The surface this nanobody covers spans several helices and neighbouring strands of a UL30 family ribosomal protein from a Candidatus Aenigmatarchaeota archaeon. It mixes hydrophobic side chains with charged ones.

Target: MELAVLRVRGRVGVREDVERTMRMLGLHTKHALALVPKSSEIVGMIKKSEDYVTWGEAEEKTLEMLKEKGKGNVYRLAPPRGGFKTLKKRWPKGDLGYRGNDINDLIKRML

Starting nanobody: QVQLVESGGGLVQAGGSLRLSCAASRRTFTPNAMAWFRQAPGKEREFVAKIRLSDGSTTYGDSVKGRFTISRDNAEYLVYLQMDSLKPEDTAVYYCAAIWLFSDGDYTLEHYYWGQGTQVTVSS

Predicted complex (target, then binder):
Amino acid sequence: MELAVLRVRGRVGVREDVERTMRMLGLHTKHALALVPKSSEIVGMIKKSEDYVTWGEAEEKTLEMLKEKGKGNVYRLAPPRGGFKTLKKRWPKGDLGYRGNDINDLIKRML
Amino acid sequence: QVQLVESGGGLVQAGGSLRLSCAASRRTFTPNAMAWFRQAPGKEREFVAKIRLSDGSTTYGDSVKGRFTISRDNAEYLVYLQMDSLKPEDTAVYYCAAIWLFSDGDYTLEHYYWGQGTQVTVSS
Repeated sequence: MELAVLRVRGRVGVREDVERTMRMLGLHTKHALALVPKSSEIVGMIKKSEDYVTWGEAEEKTLEMLKEKGKGNVYRLAPPRGGFKTLKKRWPKGDLGYRGNDINDLIKRML
Repeated sequence: QVQLVESGGGLVQAGGSLRLSCAASRRTFTPNAMAWFRQAPGKEREFVAKIRLSDGSTTYGDSVKGRFTISRDNAEYLVYLQMDSLKPEDTAVYYCAAIWLFSDGDYTLEHYYWGQGTQVTVSS
């Protein structure tokens, strides 16, 4: 089982421990997407970073589309067509945090 | 979710060869590395070989260096262990593992996902 974790905010004003956590996930820059295994340890790291990321369950079709962009588990995506709603509130009112399967539609808009 | 399935184990005479395979259940499998470990009865699990998927670089345990070769299929979900010049000491259950690496530069967390294992028995 793989989770997709997308960094949606840059590094201005980020606490050092949160920035380190995002680095561990491979999320070095805004719009970086990481594919990571689902485990309590990894979900804990995602939740520590939740003010800066959005995440959900990657579908097989989405994984296939990402595979066409390159190899590995971290991808640099384009800004989303249609933009973000807001980067100051959690899903569904804004774009932060867990969005379940809706992560796949967002990834598609960023390819 | 992802399952790793080993195959190719069996009984072989000393000096012989075997080729083990490890297949992931999903074609879009994305670990940082794949590895083989082995465990003989009453012993701890021992590192055998590793291949990094980003560049194909390989690492081997000292007891198998020069005799075993890890490789991968270009399809990216099949990993092989070619075992030559087999010895009775190579008798063990061989496990495939997928490894995710999470690092901030100073600290590295390794997340392992294990196959069920395949028995290799080398008779004299």

Every structure and change in binding described here is computed, and none has been measured. Numbering runs sequentially along each chain, without an antibody scheme. All substitutions are in the binder, and each variant is made from the reference, the best design so far.

What happens if we change tryptophan 100 to phenylalanine, aspartate 104 to lysine and leucine 109 to serine?

Prediction: The variant is much less likely to bind, by the model. In the reference, these CDR3 residues rest against the target: Trp100 on Pro37, Asp104 on Arg20 and Met24, and Leu109 on Glu41. The variant has no reliable pose, but lost packing and a lysine facing arginine could both contribute.

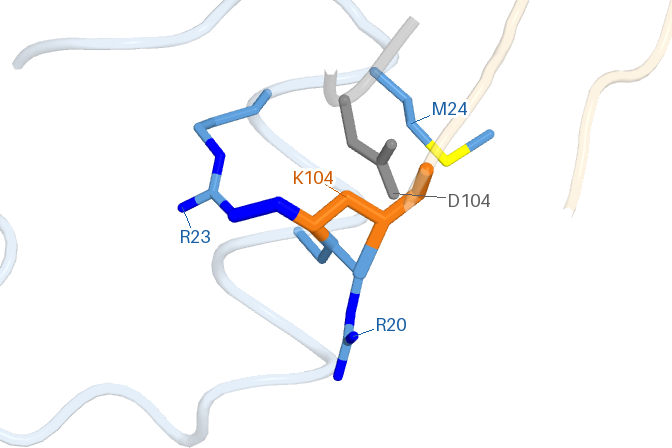
Aspartate 104 (old side chain, gray) to lysine (new, orange), with target Arg20, Arg23 and Met24 (blue). In every panel, a dashed line is a polar contact in that particular model; some don't hold up in repeat predictions, and the text doesn't count them.

How about threonine 28 to glutamine, threonine 30 to serine, phenylalanine 102 to aspartate and aspartate 104 to glutamate?

Prediction: Together they are predicted to be highly deleterious. Binder Thr28 and Thr30 ordinarily hydrogen-bond to target Glu60 and Glu2, while Phe102 nestles among target Met24, Val36, Pro37 and Ile42. The new contacts are uncertain, though a carboxylate should suit that oily patch poorly.

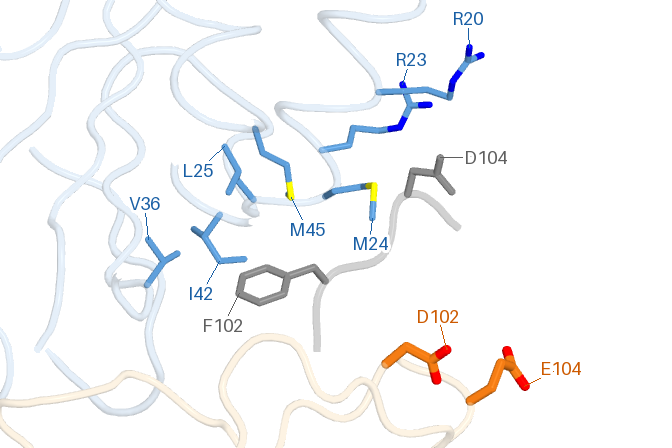
Phenylalanine 102 to aspartate and aspartate 104 to glutamate, overlaid on the reference pose near target Arg20, Met24 and Ile42.

What follows from arginine 27 to lysine, phenylalanine 102 to leucine, serine 103 to glutamate and aspartate 104 to serine?

Prediction: This variant is predicted to bind worse, and cannot be placed confidently. Binder Arg27 and Ser103 only graze the target. Leucine may fill Phe102's hydrophobic site less fully, but its effect is not isolated.

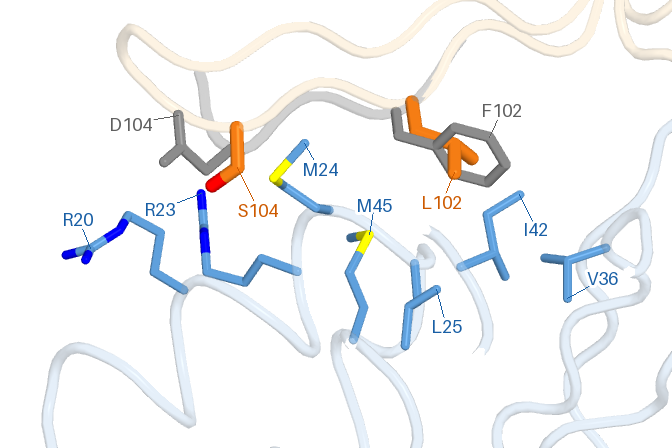
Phenylalanine 102 to leucine and aspartate 104 to serine, beside target Arg20, Met24 and Ile42.

And arginine 26 to tyrosine, aspartate 104 to glutamate and tyrosine 107 to isoleucine?

Prediction: The set is predicted to be severely damaging. Binder Arg26 forms a salt bridge with target Glu60, which tyrosine cannot reproduce, and binder Tyr107 lies against target Met24. Either could matter, but no dependable structure shows what replaces them.

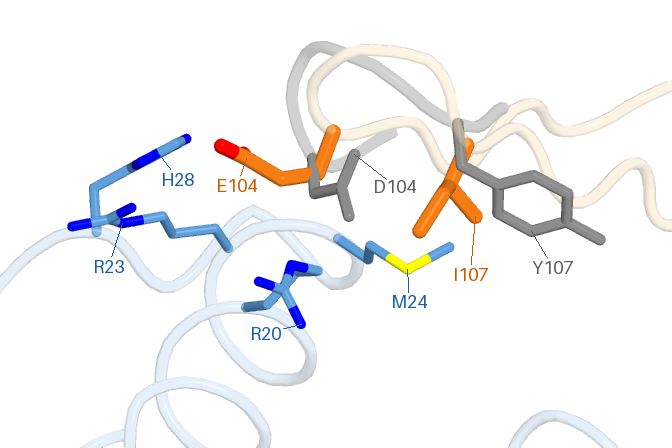
Aspartate 104 to glutamate and tyrosine 107 to isoleucine, with target Arg20, Met24 and His28.

What about arginine 26 to isoleucine, serine 103 to arginine, aspartate 104 to glycine and histidine 111 to asparagine?

Prediction: By the model, binding becomes far less likely, and the pose is unresolved. Possible costs include losing the charge paired with target Glu60, disturbing binder His111's contact with target Pro37, and adding positive charge near target Arg23.

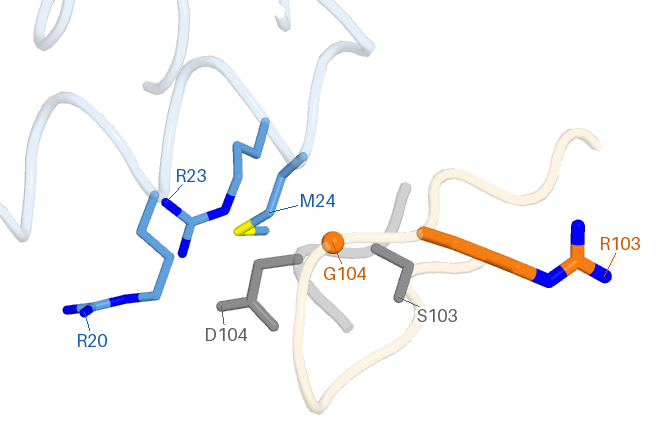
Aspartate 104 to glycine and serine 103 to arginine, near target Arg20, Arg23 and Met24.

How does the binder respond to arginine 26 to isoleucine, phenylalanine 102 to tryptophan, serine 103 to valine and leucine 109 to glycine?

Prediction: It is predicted to bind far worse, with no trustworthy placement. The side chains meeting target Glu60 and Glu41 are gone, and tryptophan may be too bulky for Phe102's site.

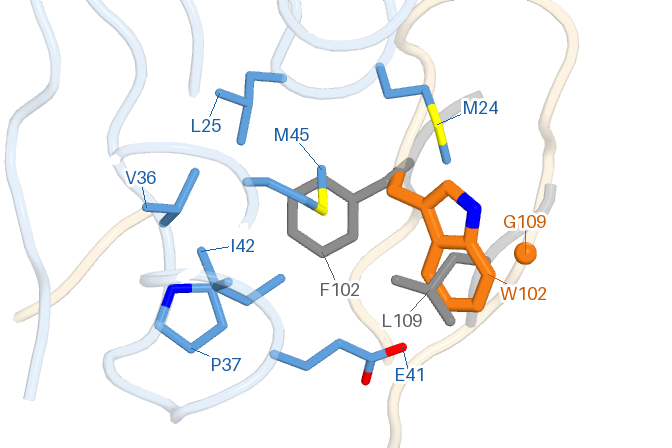
Phenylalanine 102 to tryptophan and leucine 109 to glycine, overlaid on the reference pose by target Met24, Glu41 and Ile42.

What comes of threonine 30 to phenylalanine, serine 103 to asparagine, aspartate 104 to glycine and leucine 109 to methionine?

Prediction: The combination is predicted to be beneficial and becomes the reference. In CDR1, position 30 trades its hydrogen bond to target Glu2 for packing against target Leu35, Leu63, Lys67 and Asn73. Binder Gly104's backbone hydrogen-bonds to target Arg23, while Asn103 and Met109 make only glancing contact. Burying the new ring plausibly helps, though the four substitutions share the credit.

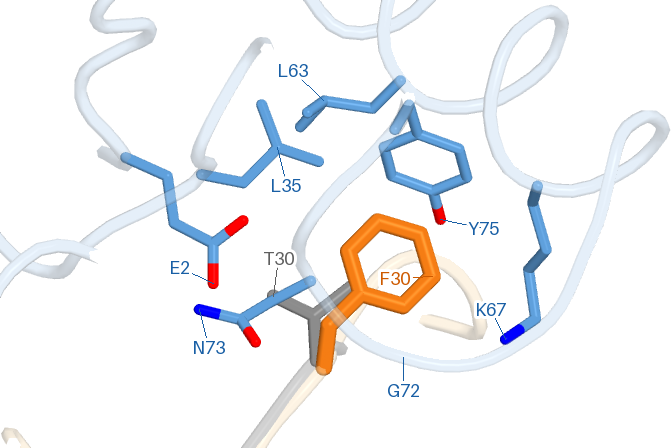
Threonine 30 to phenylalanine, among target Leu35, Leu63, Lys67 and Asn73.

What if we now change arginine 26 to threonine, phenylalanine 30 to histidine and tyrosine 107 to glycine?

Prediction: Far worse binding is predicted. Without a credible pose we can only infer why: threonine cannot form the salt bridge to target Glu60, histidine brings polarity to the target's leucines, and glycine has no side chain to cover target Met24.

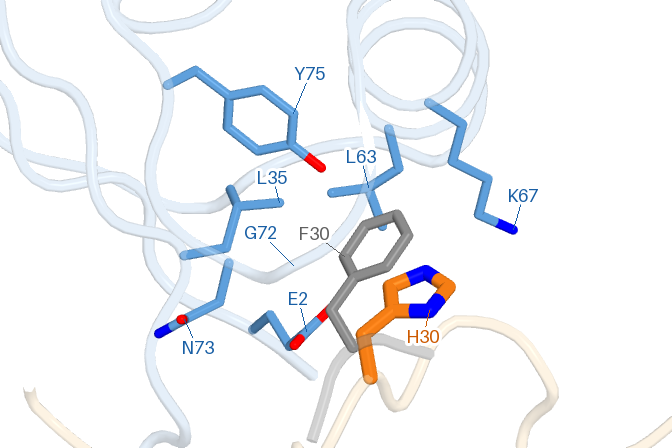
Phenylalanine 30 to histidine, with target Leu35, Leu63 and Lys67.

How about leucine 101 to glutamate, threonine 108 to valine and glutamate 110 to threonine?

Prediction: This variant is more likely to bind, by the model, and all three are carried forward. None of these positions contacts the target steadily beforehand, and afterwards only Glu101 brushes target Met24. Elsewhere, binder Phe29 gains a backbone hydrogen bond to target Lys67 and Phe30 reaches target Tyr75, while Asp106 loses its salt bridge to target Arg20. Any benefit appears indirect.

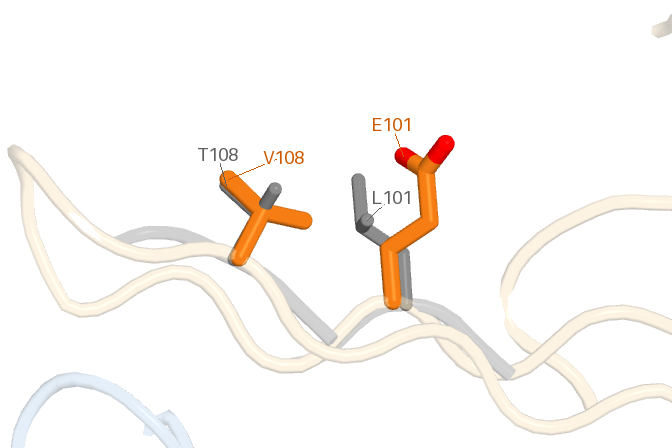
Leucine 101 to glutamate and threonine 108 to valine, with no target residue near enough to draw.

What do phenylalanine 30 to valine and asparagine 103 to glutamine do?

Prediction: The pair is predicted to be deleterious. Valine reaches only target Gly72 and Asn73, leaving the leucines and Tyr75, so it is probably too small. Binder position 103 stays peripheral. New polar contacts form with target Glu2 and Asn73, but the backbone hydrogen bonds from binder Phe29 and Gly104 disappear.

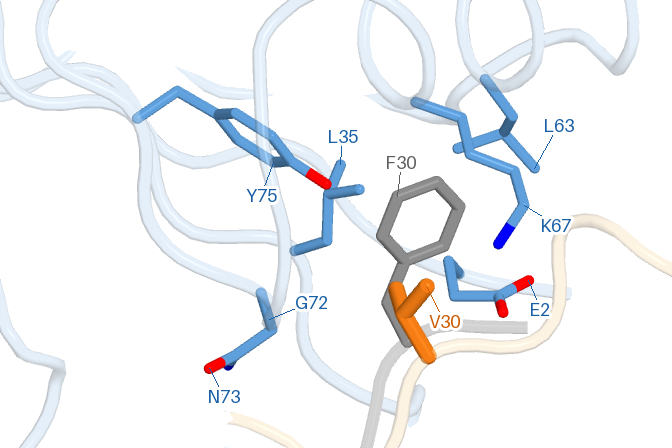
Phenylalanine 30 to valine, near target Leu35, Gly72 and Asn73.

And phenylalanine 30 to valine with phenylalanine 102 to lysine?

Prediction: The model makes binding much less likely and settles on no clear pose. Two well-packed rings go at once, and lysine would presumably pay to bury its charge among target Met24, Leu25, Val36, Ile42 and Met45.

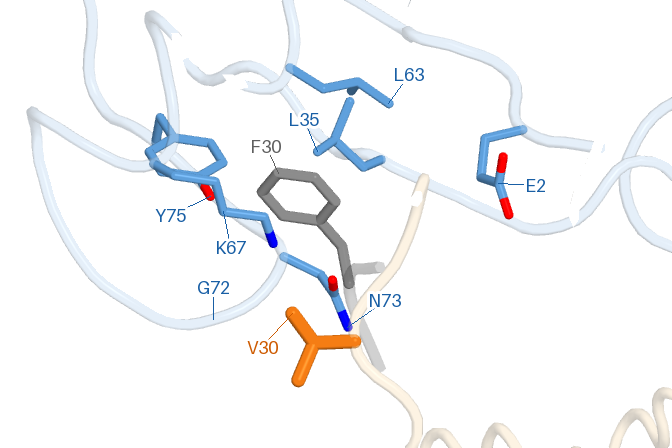
Phenylalanine 30 to valine, beside target Leu35, Leu63 and Tyr75.

What happens with threonine 28 to isoleucine, arginine 52 to lysine, asparagine 103 to serine and methionine 109 to leucine?

Prediction: These are predicted to be strongly damaging. Binder Thr28 hydrogen-bonds to target Glu60 and lies against Leu63 and Glu64; isoleucine, lacking the hydroxyl, keeps no stable contact. Its CDR1 neighbours lose the salt bridge to target Glu60 and backbone bonds to Lys67. Contacts at the other substituted positions are unchanged, which suggests position 28 matters most.

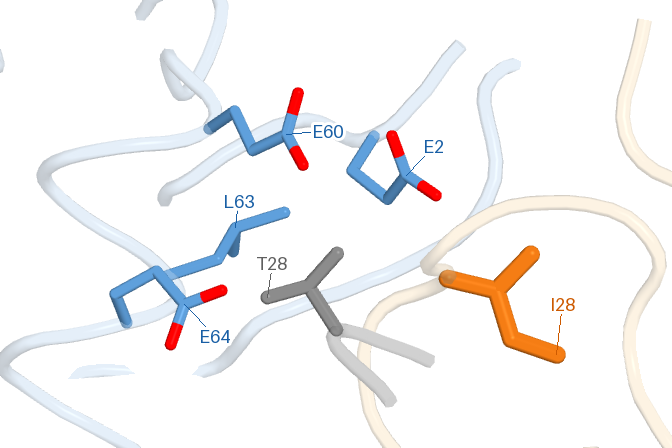
Threonine 28 to isoleucine, with target Glu60, Leu63 and Glu64.

Where do phenylalanine 30 to arginine and tyrosine 107 to proline lead?

Prediction: The variant is predicted to bind much worse. Binder Arg30 still touches target Leu35 and Lys67 and hydrogen-bonds to Tyr75, but no longer reaches Leu63. Proline gives up target Met24, and binder Arg27 sits near the like charge of target Lys67. The new polar bond seems poor compensation.

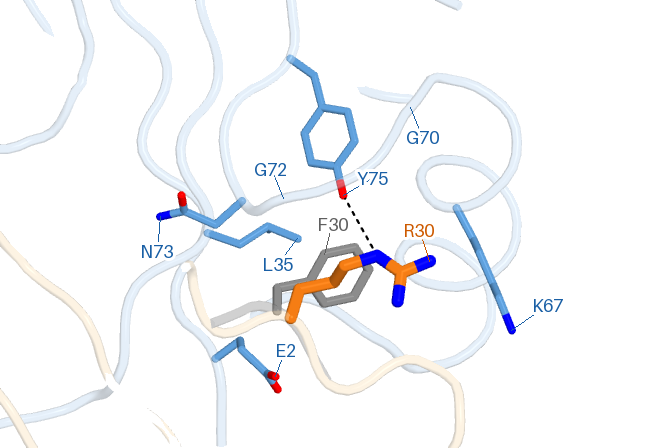
Phenylalanine 30 to arginine, among target Leu35, Lys67 and Tyr75.

What about asparagine 32 to lysine and asparagine 103 to arginine?

Prediction: A strongly deleterious effect is predicted, with no reliable pose. These asparagines only skim the target, Asn32 at Asn73 and Asn103 at Arg23 and Met24, so lost contacts explain little. Repulsion from target Arg23 is one possibility.

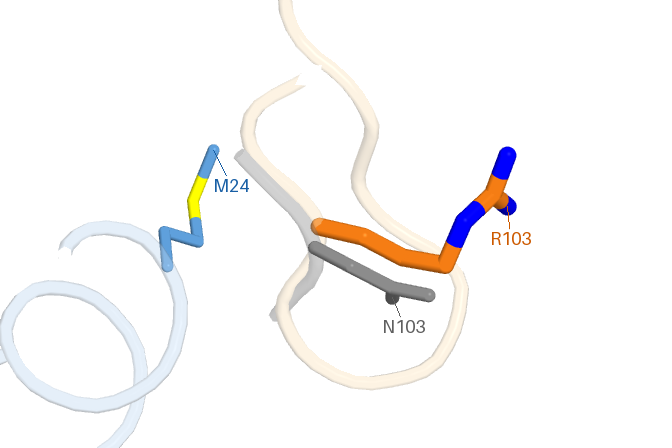
Asparagine 103 to arginine, beside target Met24.

How do arginine 26 to lysine and leucine 53 to glutamine fare?

Prediction: They are predicted to be advantageous, and both join the reference. Lysine preserves the salt bridge to target Glu60. In CDR2, glutamine grazes target Lys71, as leucine does, and also Gly72. A polar residue may suit this edge, but the contacts do not clearly explain the gain.

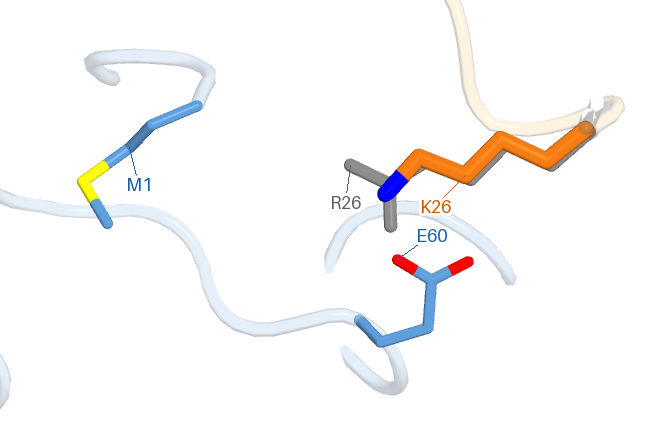
Arginine 26 to lysine, with target Met1 and Glu60.

What follows from tryptophan 100 to leucine and aspartate 106 to glutamine?

Prediction: Binding is far less likely, by the model, and the new contacts are uncertain. In the reference, binder Trp100 covers target Pro37, and Asp106 again pairs with target Arg20. Leucine offers less surface and glutamine no charge, so both may contribute.

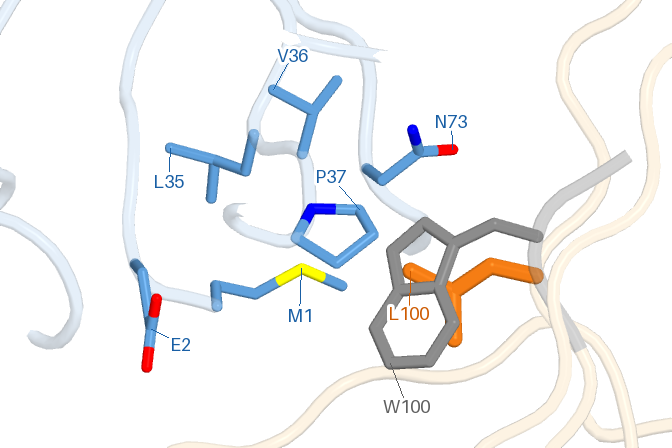
Tryptophan 100 to leucine, near target Leu35, Val36 and Pro37.

The best design overall, predicted to bind far better than the start, carries Lys26, Phe30, Gln53, Glu101, Asn103, Gly104, Val108, Met109 and Thr110.

Its sequence: QVQLVESGGGLVQAGGSLRLSCAASKRTFFPNAMAWFRQAPGKEREFVAKIRQSDGSTTYGDSVKGRFTISRDNAEYLVYLQMDSLKPEDTAVYYCAAIWEFNGGDYVMTHYYWGQGTQVTVSS

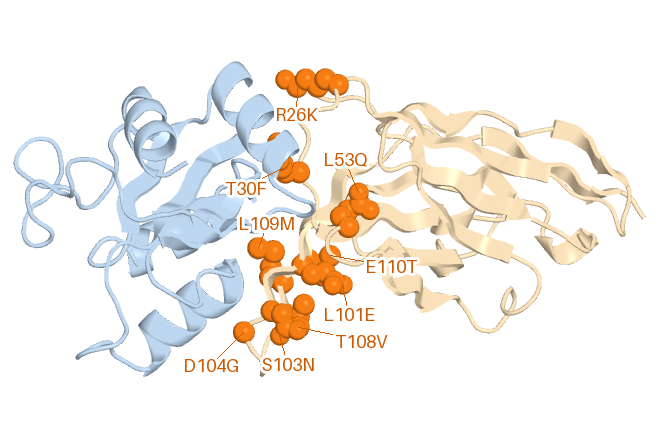
The final complex, target pale blue and binder pale orange, with side chains that differ from the start as orange spheres.

What, then, does this target want? The predictions favor two phenylalanine anchors: binder Phe30 against target Leu35, Leu63 and Tyr75, and binder Phe102 in the hydrophobic patch around target Met24 and Ile42. In CDR1, they favor a positive residue at 26 and threonine at 28 facing target Glu60, with backbone hydrogen bonds to target Lys67. In CDR3, they favor rings at 100 and 111 on target Pro37, tyrosine at 107 on Met24, glycine at 104 beside Arg23 and aspartate at 106 near Arg20.

Because the substitutions come in groups, these individual preferences remain inferences. The predictions argue against shrinking or charging either anchor, enlarging the one at 102, stripping the neighbouring rings, removing the partners of target Glu60, or placing positive charge near the target's arginines.